Mutating a nanobody against a type III secretion system protein

The target is a type III secretion system protein from Enterobacterales: MNDAQAWLHWWTEGYWQQAEESWHSLAFFQQPDSLTSRLQSIDPQLIARQLGIEARLPSAPHALTLSLLALTAQQQNLVLRLTAEICGIYSPEPNDPLLPDEAQQWCKRISRALRPGLWLPDNLASPWQVTCLLLLRHVLPTGCWQRVRFLFPQPWVSACEAEQGAELAHNKLLPLWESALWRASLPVALASGPAQETQDVAA

The starting nanobody, numbered sequentially along its chain: QVQLVESGGGLVQAGGSLRLSCAASGFTVSPVLSYWYRQAPGKEREWVAAILFILGRTEYADSVKGRFTISRDNAKNTVYLQMNSLKPEDTAVYYCYVRGLNQYWGQGTQVTVSA

The two are predicted to dock like this:
């Protein structure tokens, strides 16, 4: 019960206040602060409507959503990268950070346990960022997705939401995302890059 | 207003034990992720232990595995670090760090392990 007020704050305004930079080109983010404050004080659902969010009462605090919100932006992006590695859909981009060998081996172990090649559709979209957001959209309740999406680049979200739904089993997706979230939450997982993976030997 | 207060530090001989506490007050949402860090004089702050309470998972730095245990009491909104088999190398200021919808650092508690 002590969690309800902070969850409500995030549900009604925190989600857009924390939006990833690319969203700031949208008209909502360019309107005067005094207008936004007035709309928020009248009815937070006016803000939600401007952002294309269906009016609905706040759900109970959602464990997977809370776990994702507890991560830094860097860790949240690492969750997507780890998910792509486990699913075998990662395609290197220029300037992508290297995963340490230990993290890559961990991803292979999780991949063998979850066998995503057996239950992921063959026709999923590329690039891997959009596909990961599609999987996240299917594992989260709709109200949570409509708010969590603001953590990620708007072009990826737009492409994700333009895709047709897929038959994806929640019971397959949940272990995937829980594993990636746990790995990303460790402070040393990618904090220093390749040098950090060798510290286990040098200690 | 949110406060984290560490306690339980002090002077102890090598091989001894201490239990650190991090009591949280002023939160409206229980922290989801809690960490212990430590900083020895002249060194950078280093991670010691983590607990992701919602998923029931813990992890430790290699230097403390098997000796330290992180735990949480939700009813008291308190995170603990049980430190056993203490070594002089464990001498540091220990910091509580918590994350949920927001993030906070404690003020730190001194642990000194004499040879």
């Amino acid at each position: 019960m002590n969690d309800a007020q902070a969850w409500l704050h995030w549900w009604t305004e925190g989600y857009w206040q924390q939006a990833e930079e690319s969203w700031h080109s949208l008209a909502f983010f360019q309107q005067p602060d005094s207008l936004t404050s007035r709309l928020q004080s009248i009815d937070p659902q006016l803000i939600a409507r401007q952002l294309g969010i269906e009016a609905r009462l706040p759900s109970a605090p959602h464990a997977l959503t809370l776990s994702l919100l507890a991560l830094t932006a860097q860790q949240q992006n690492l969750v997507l990268r780890l998910t792509a590695e486990i699913c075998g859909i990662y395609s290197p981009e220029p300037n992508d950070p290297l995963l340490p060998d230990e993290a890559q081996q961990w991803c292979k172990r999780i991949s063998r346990a979850l066998r995503p090649g057996l239950w992921l559709p063959d026709n999923l979209a590329s690039p891997w960022q959009v596909t990961c957001l599609l999987l996240l959209r299917h594992v989260l309740p709709t109200g949570c997705w409509q708010r969590v999406r603001f953590l990620f680049p708007q072009p990826w979200v737009s492409a994700c939401e333009a895709e047709q739904g897929a038959e994806l089993a929640h019971n397959k997706l949940l272990p995937l995302w829980e594993s990636a979230l746990w790995r990303a939450s460790l402070p040393v997982a990618l904090a220093s890059g390749p040098a950090q993976e060798t510290q286990d030997v040098a200690a | 207003q949110v406060q984290l207060v560490e306690s339980g530090g002090g002077l102890v001989q090598a091989g001894g034990s201490l239990r650190l506490s991090c009591a949280a007050s002023g939160f409206t949402v229980s922290p989801v992720l809690s960490y212990w860090y430590r900083q020895a004089p002249g060194k950078e702050r280093e991670w010691v232990a983590a607990i992701l309470f919602i998923l029931g998972r813990t992890e430790y730095a290699d230097s403390v595995k098997g000796r330290f245990t992180i735990s949480r009491d939700n009813a008291k909104n308190t995170v603990y670090l049980q430190m056993n088999s203490l070594k002089p190398e464990d001498t540091a200021v220990y910091y509580c760090y918590v994350r949920g919808l927001n993030q906070y650092w404690g003020q730190g508690t001194q642990v000194t392990v004499s040879a």

All structures and outcomes here are computed predictions, not experimental measurements.

1. Would L52M+Q103E likely compromise the binder's hold on the target? Unlikely; the predicted hold tightens, and this mutant becomes the baseline. Binder Met52 rests on target Trp182, as leucine did, while Glu103 adds a backbone hydrogen bond to target Thr198. The binder also shifts, and neither mutation can take the credit alone.

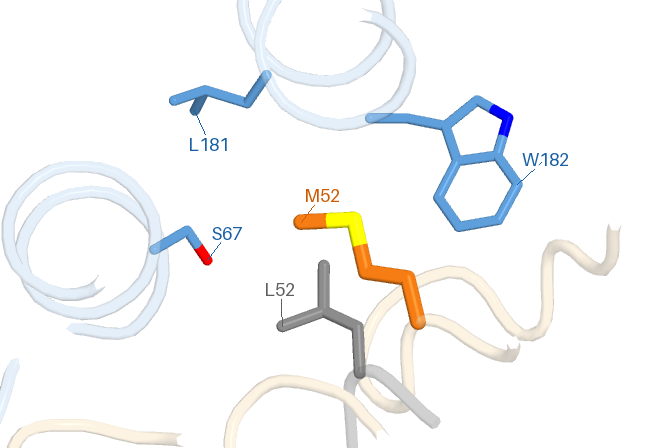
L52M near target Ser67, Leu181 and Trp182, with the old side chain gray, the new one orange and target residues blue. Here and below, any dashes link polar atoms that lie close in one sampled model; the text counts only contacts that most of the models share.

2. Does M52F+R57S weaken the interaction? Yes, the modelled interaction weakens greatly. Binder Phe52 reaches target Ser67 and Leu181 as well as Trp182, but Ser57 loses arginine's hydrogen bond to target Ser179. That loss, or displacement by the bulky ring, may outweigh the added contacts.

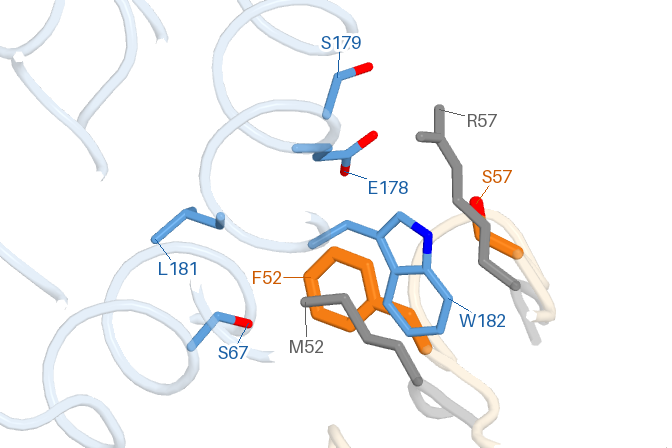
M52F+R57S near target Ser67, Ser179, Leu181 and Trp182.

3. Could G100R+Y104S cost the binder some of its grip? Yes, the predicted grip loosens sharply. In the baseline, Gly100 only grazes target Ala70, and Tyr104 target Thr198. The mutant cannot be placed reliably, which such faint contacts do not explain.

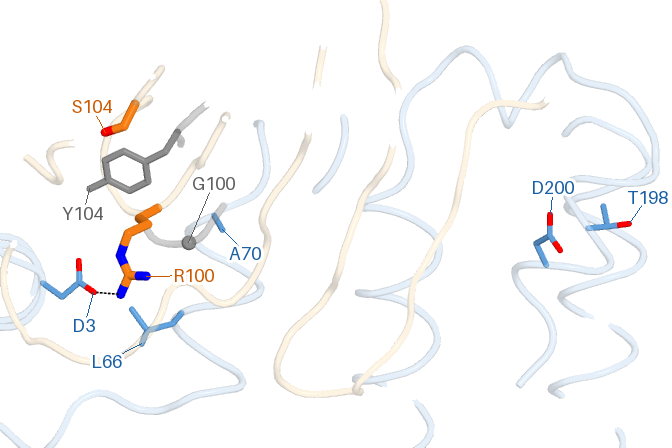
G100R+Y104S near target Asp3, Ala70 and Thr198.

4. Should I expect A50W+R57W to leave binding intact, or change it? Expect a large change for the worse, with no dependable bound arrangement. Binder Ala50 lies near target Trp182 and Leu186, while Arg57 bonds to target Ser179 and touches Trp182. Two tryptophans may overcrowd this patch.

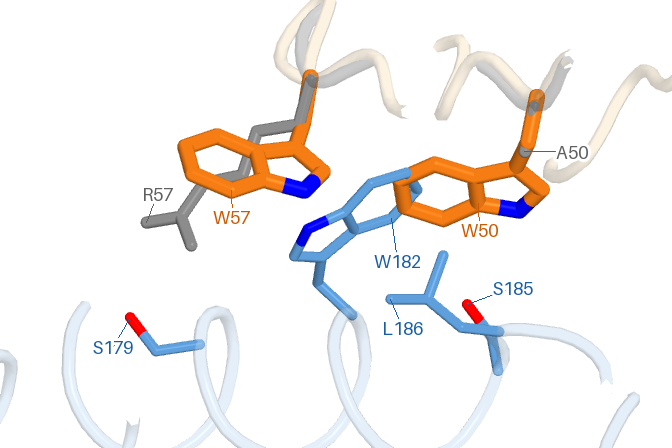
A50W+R57W laid onto the baseline pose, near target Ser179, Trp182 and Leu186.

5. Would Y35N+R57I likely compromise the hold? Yes, severely, according to the prediction, which leaves the binder's placement uncertain. Binder Tyr35 normally bonds to the backbone of target Ser185 and leans on Pro187. Asparagine is probably too short to do both, and isoleucine cannot replace arginine's bond to target Ser179.

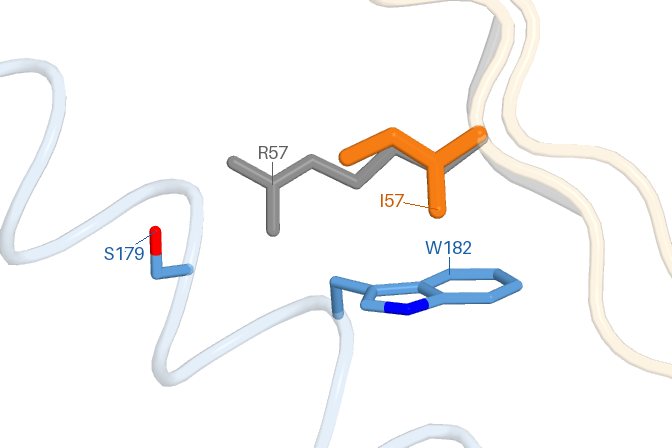
R57I laid onto the baseline pose, near target Ser179 and Trp182.

6. Does L33F+N102L weaken the interaction? No, the computed interaction tightens, and both mutations join the baseline. Where binder Leu33 merely brushed target Ser185, Phe33 lies against target Ser67, Ala70, Leu71 and Ser185. Binder Leu102 trades a hydrogen bond to target Met1 for contact with Asn2 and Ala6. Both plausibly bury more nonpolar surface.

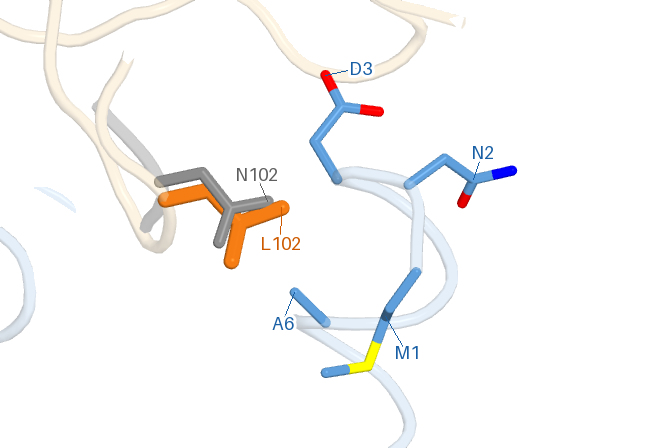
N102L near target Met1, Asn2 and Ala6.

7. Could V32I+L101F cost the binder some grip? Yes, the modelled grip loosens greatly. Binder Ile32 keeps target Leu66 and Ser67, while Phe101 exchanges target Trp7 for Trp10. Binder Thr28 and Val29 lose their hydrogen bonds to target Asp3, suggesting that added bulk disturbs the fit at the target's N-terminus.

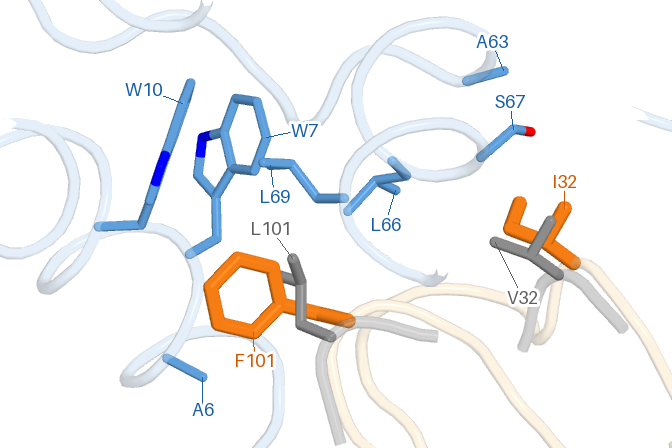
V32I+L101F near target Trp7, Trp10, Leu66 and Ser67.

8. Should I expect L55I to leave binding intact, or change it? Expect a change for the better, and Ile55 enters the baseline. Both side chains sit against target Glu178, so the contacts do not explain the gain.

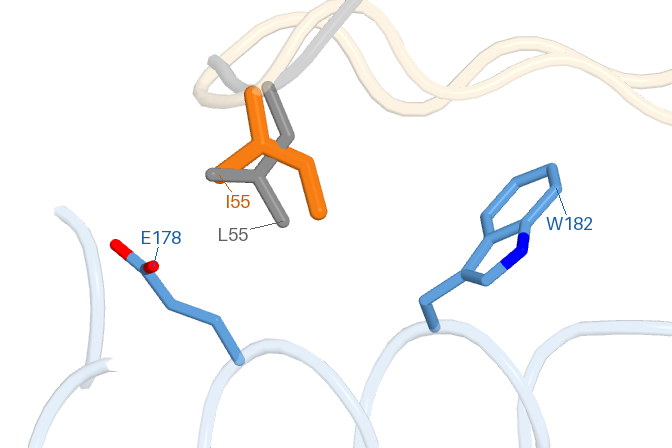
L55I near target Glu178 and Trp182.

9. Would R99Y+G100N likely compromise the hold? Yes, the predicted hold is far weaker, with no trustworthy placement. Binder Arg99 hydrogen-bonds to target Gln75 and the backbone of Ala70, which a rigid tyrosine probably cannot reproduce. Replacing binder Gly100 may also strain the loop.

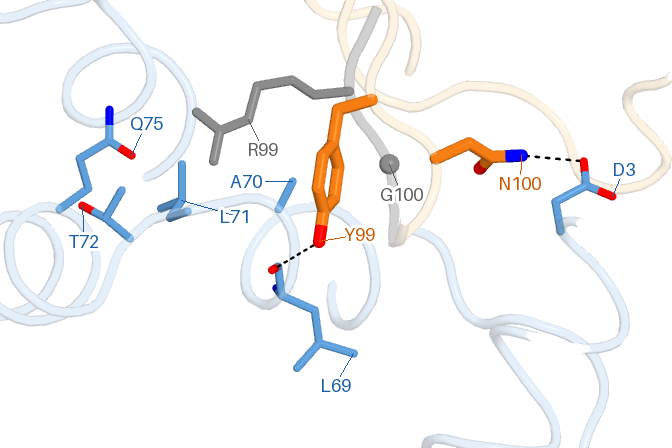
R99Y+G100N near target Asp3, Ala70 and Gln75.

10. Does A50D weaken the interaction? Yes, it weakens the modelled interaction. Binder Asp50 loses alanine's contact with target Trp182 and only skims Ser185, Leu186 and Pro187. A charge is probably costly to bury in this largely nonpolar patch.

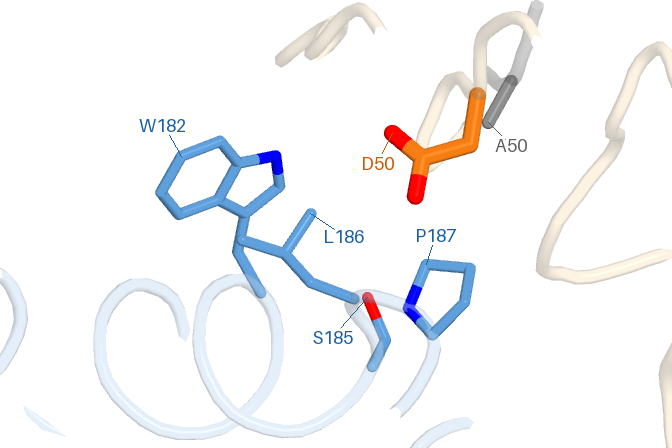
A50D near target Trp182, Ser185, Leu186 and Pro187.

11. Could V29I+R57V+R99H cost the binder some grip? Yes, much of its predicted grip goes, and no clear binding position emerges. In the baseline, Val29 meets target Asp3, Ala4 and Pro61, Arg57 covers target Trp182, and Arg99 bonds to target Ala70 and Gln75. Losing the arginines' reach is a plausible but unisolated cause.

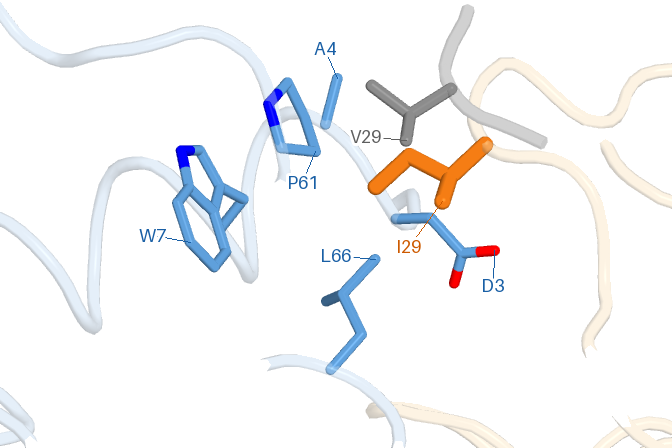
V29I near target Asp3, Ala4 and Pro61.

12. Should I expect V29I+I54L+G100S to leave binding intact, or change it? Expect an improvement; all three pass into the baseline. Binder Leu54 touches target Leu64 as well as Ala63, and Ser100 gains a hydrogen bond to target Asp3. Binder Ile29 largely releases that aspartate, but the backbone of neighbouring Ser30 takes it up.

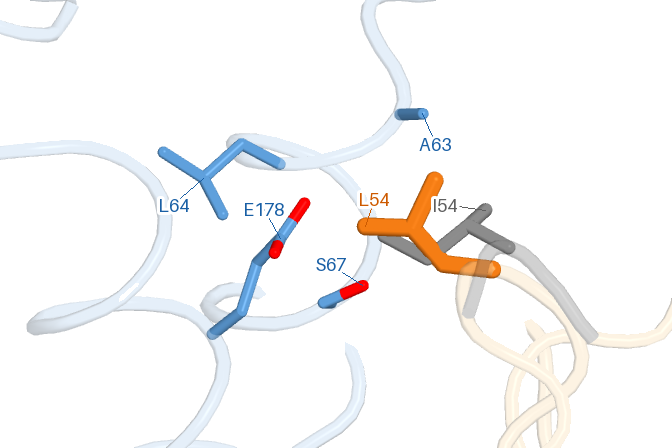
I54L near target Ala63 and Leu64.

13. Would V32I+Y35R+L102F likely compromise the hold? Yes, the computed hold suffers badly. Binder Arg35 preserves tyrosine's contacts, but Ile32 loses target Ala70 and Phe102 loses target Asn2. The binder shifts and its Ser30 leaves target Asp3, perhaps because the larger side chains fit poorly.

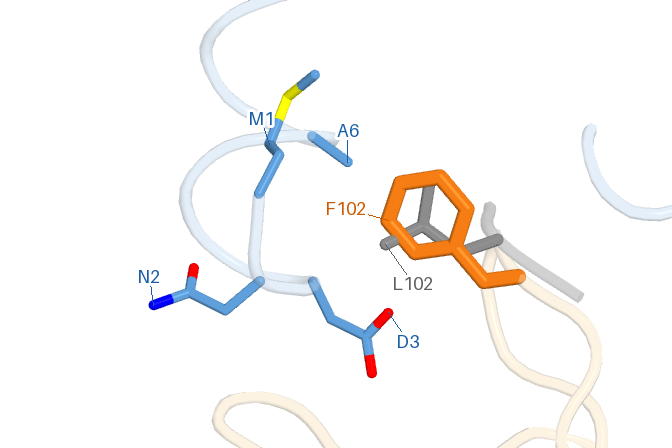
L102F near target Met1, Asn2 and Ala6.

14. Does I55N+R99T+S100W weaken the interaction? Yes, the predicted interaction is much weaker. Binder Asn55 hardly reaches target Glu178, and Thr99 drops the bond to the backbone of target Ala70. Binder Trp100 touches target Asp3 and Ala6 but lacks serine's hydrogen bond, so its bulk apparently cannot make up for these losses.

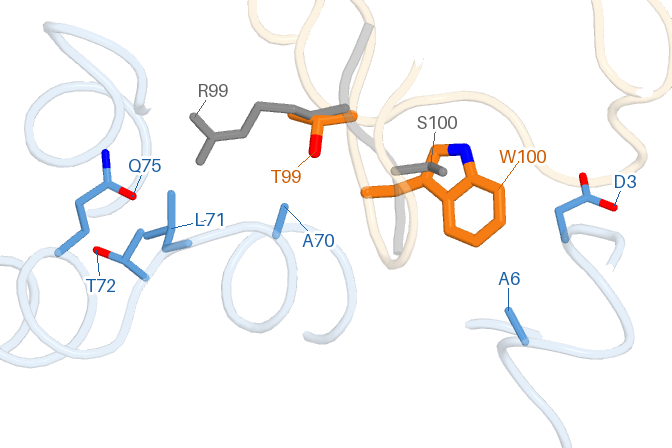
R99T+S100W near target Asp3, Ala6 and Ala70.

15. Could M52I+S100G cost the binder some grip? Yes, the modelled grip loosens sharply. Binder Gly100 has no hydroxyl to offer target Asp3. Binder Ile52 still meets target Trp182, though its branched shape may contribute to the accompanying shift in pose.

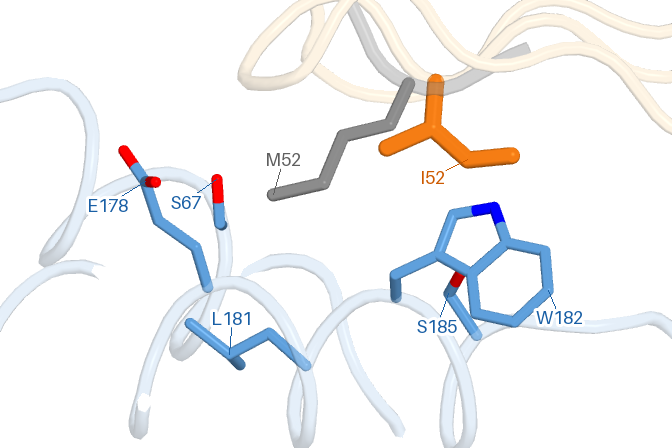
M52I near target Ser67, Leu181 and Trp182.

16. Should I expect L54W to leave binding intact, or change it? Expect a change for the worse. Binder Trp54 keeps target Ala63 but loses Leu64, and the binder moves, parting its Ser30 from target Asp3 and its Val32 from target Ala70. The ring seems too large for this spot.

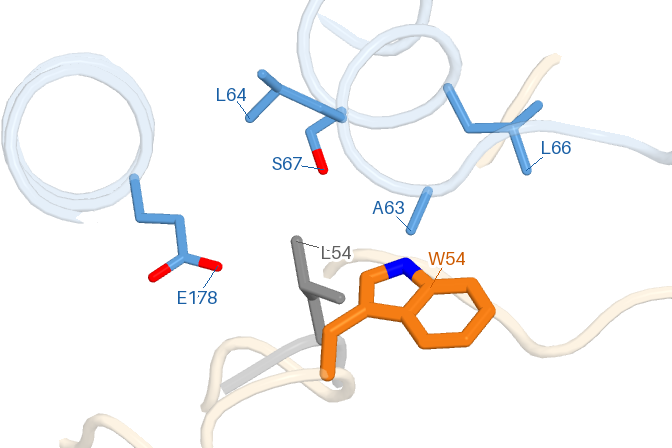
L54W near target Ala63, Leu64 and Leu66.

17. Would L54G likely compromise the hold? Yes, the predicted hold weakens. Binder Gly54 makes no lasting contact with the target, and the pose again shifts. Together with the tryptophan result, this suggests that target Ala63 and Leu64 suit a medium-sized nonpolar partner.

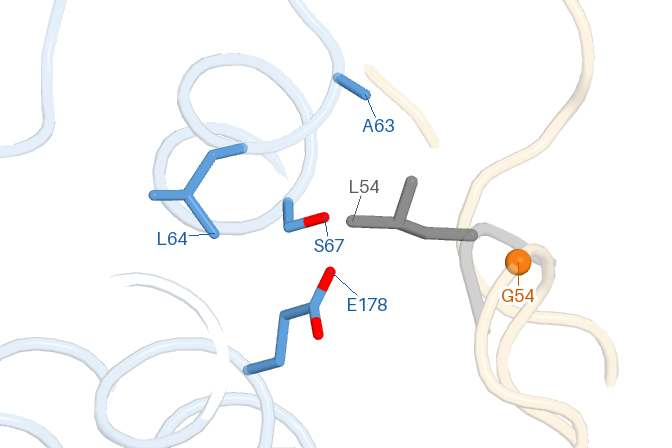
L54G near target Ala63 and Leu64.

The best design is mutant 12, which carries V29I+L33F+L52M+I54L+L55I+G100S+N102L+Q103E and is predicted to bind far better than the starting nanobody: QVQLVESGGGLVQAGGSLRLSCAASGFTISPVFSYWYRQAPGKEREWVAAIMFLIGRTEYADSVKGRFTISRDNAKNTVYLQMNSLKPEDTAVYYCYVRSLLEYWGQGTQVTVSA

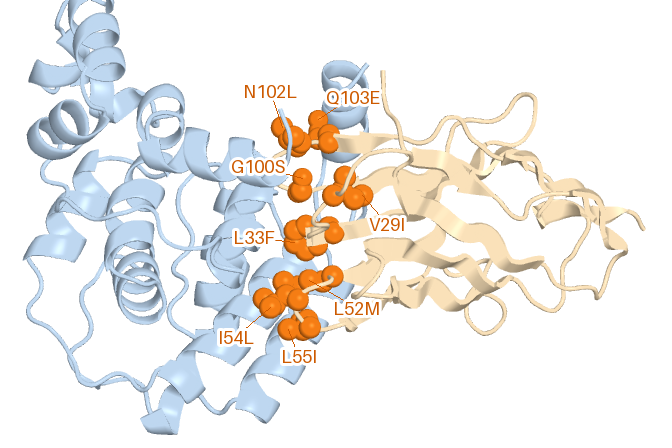
The final complex, with the target pale blue, the binder pale orange and the mutated side chains as orange spheres.

The predictions favor a binder that covers three parts of this target with well-sized, mostly nonpolar side chains and a few hydrogen bonds. At the target's N-terminus, binder Ser100, Tyr104 and the Ser30 backbone bond to target Asp3, while binder Leu101 and Leu102 supply aliphatic contact around target Ala6. Along target Ala63 to Leu71, the favored binder residues are a compact Val32, an aromatic Phe33, a medium-sized Leu54 and a long hydrogen-bond donor, Arg99. Around target Trp182, they are a small Ala50, a flexible Met52 and the long Arg57 and Glu59, flanked by binder Ile55 on target Glu178 and binder Tyr35 and Trp47 on target Pro187.

The predictions disfavor aspartate at binder position 50 and either extreme of size at 54. Every mutant that replaces binder Val32, Tyr35, Arg57 or Arg99, or puts a large ring at 50, 52, 100, 101 or 102, also fares far worse, although those mutations come only in combinations and their individual costs remain uncertain.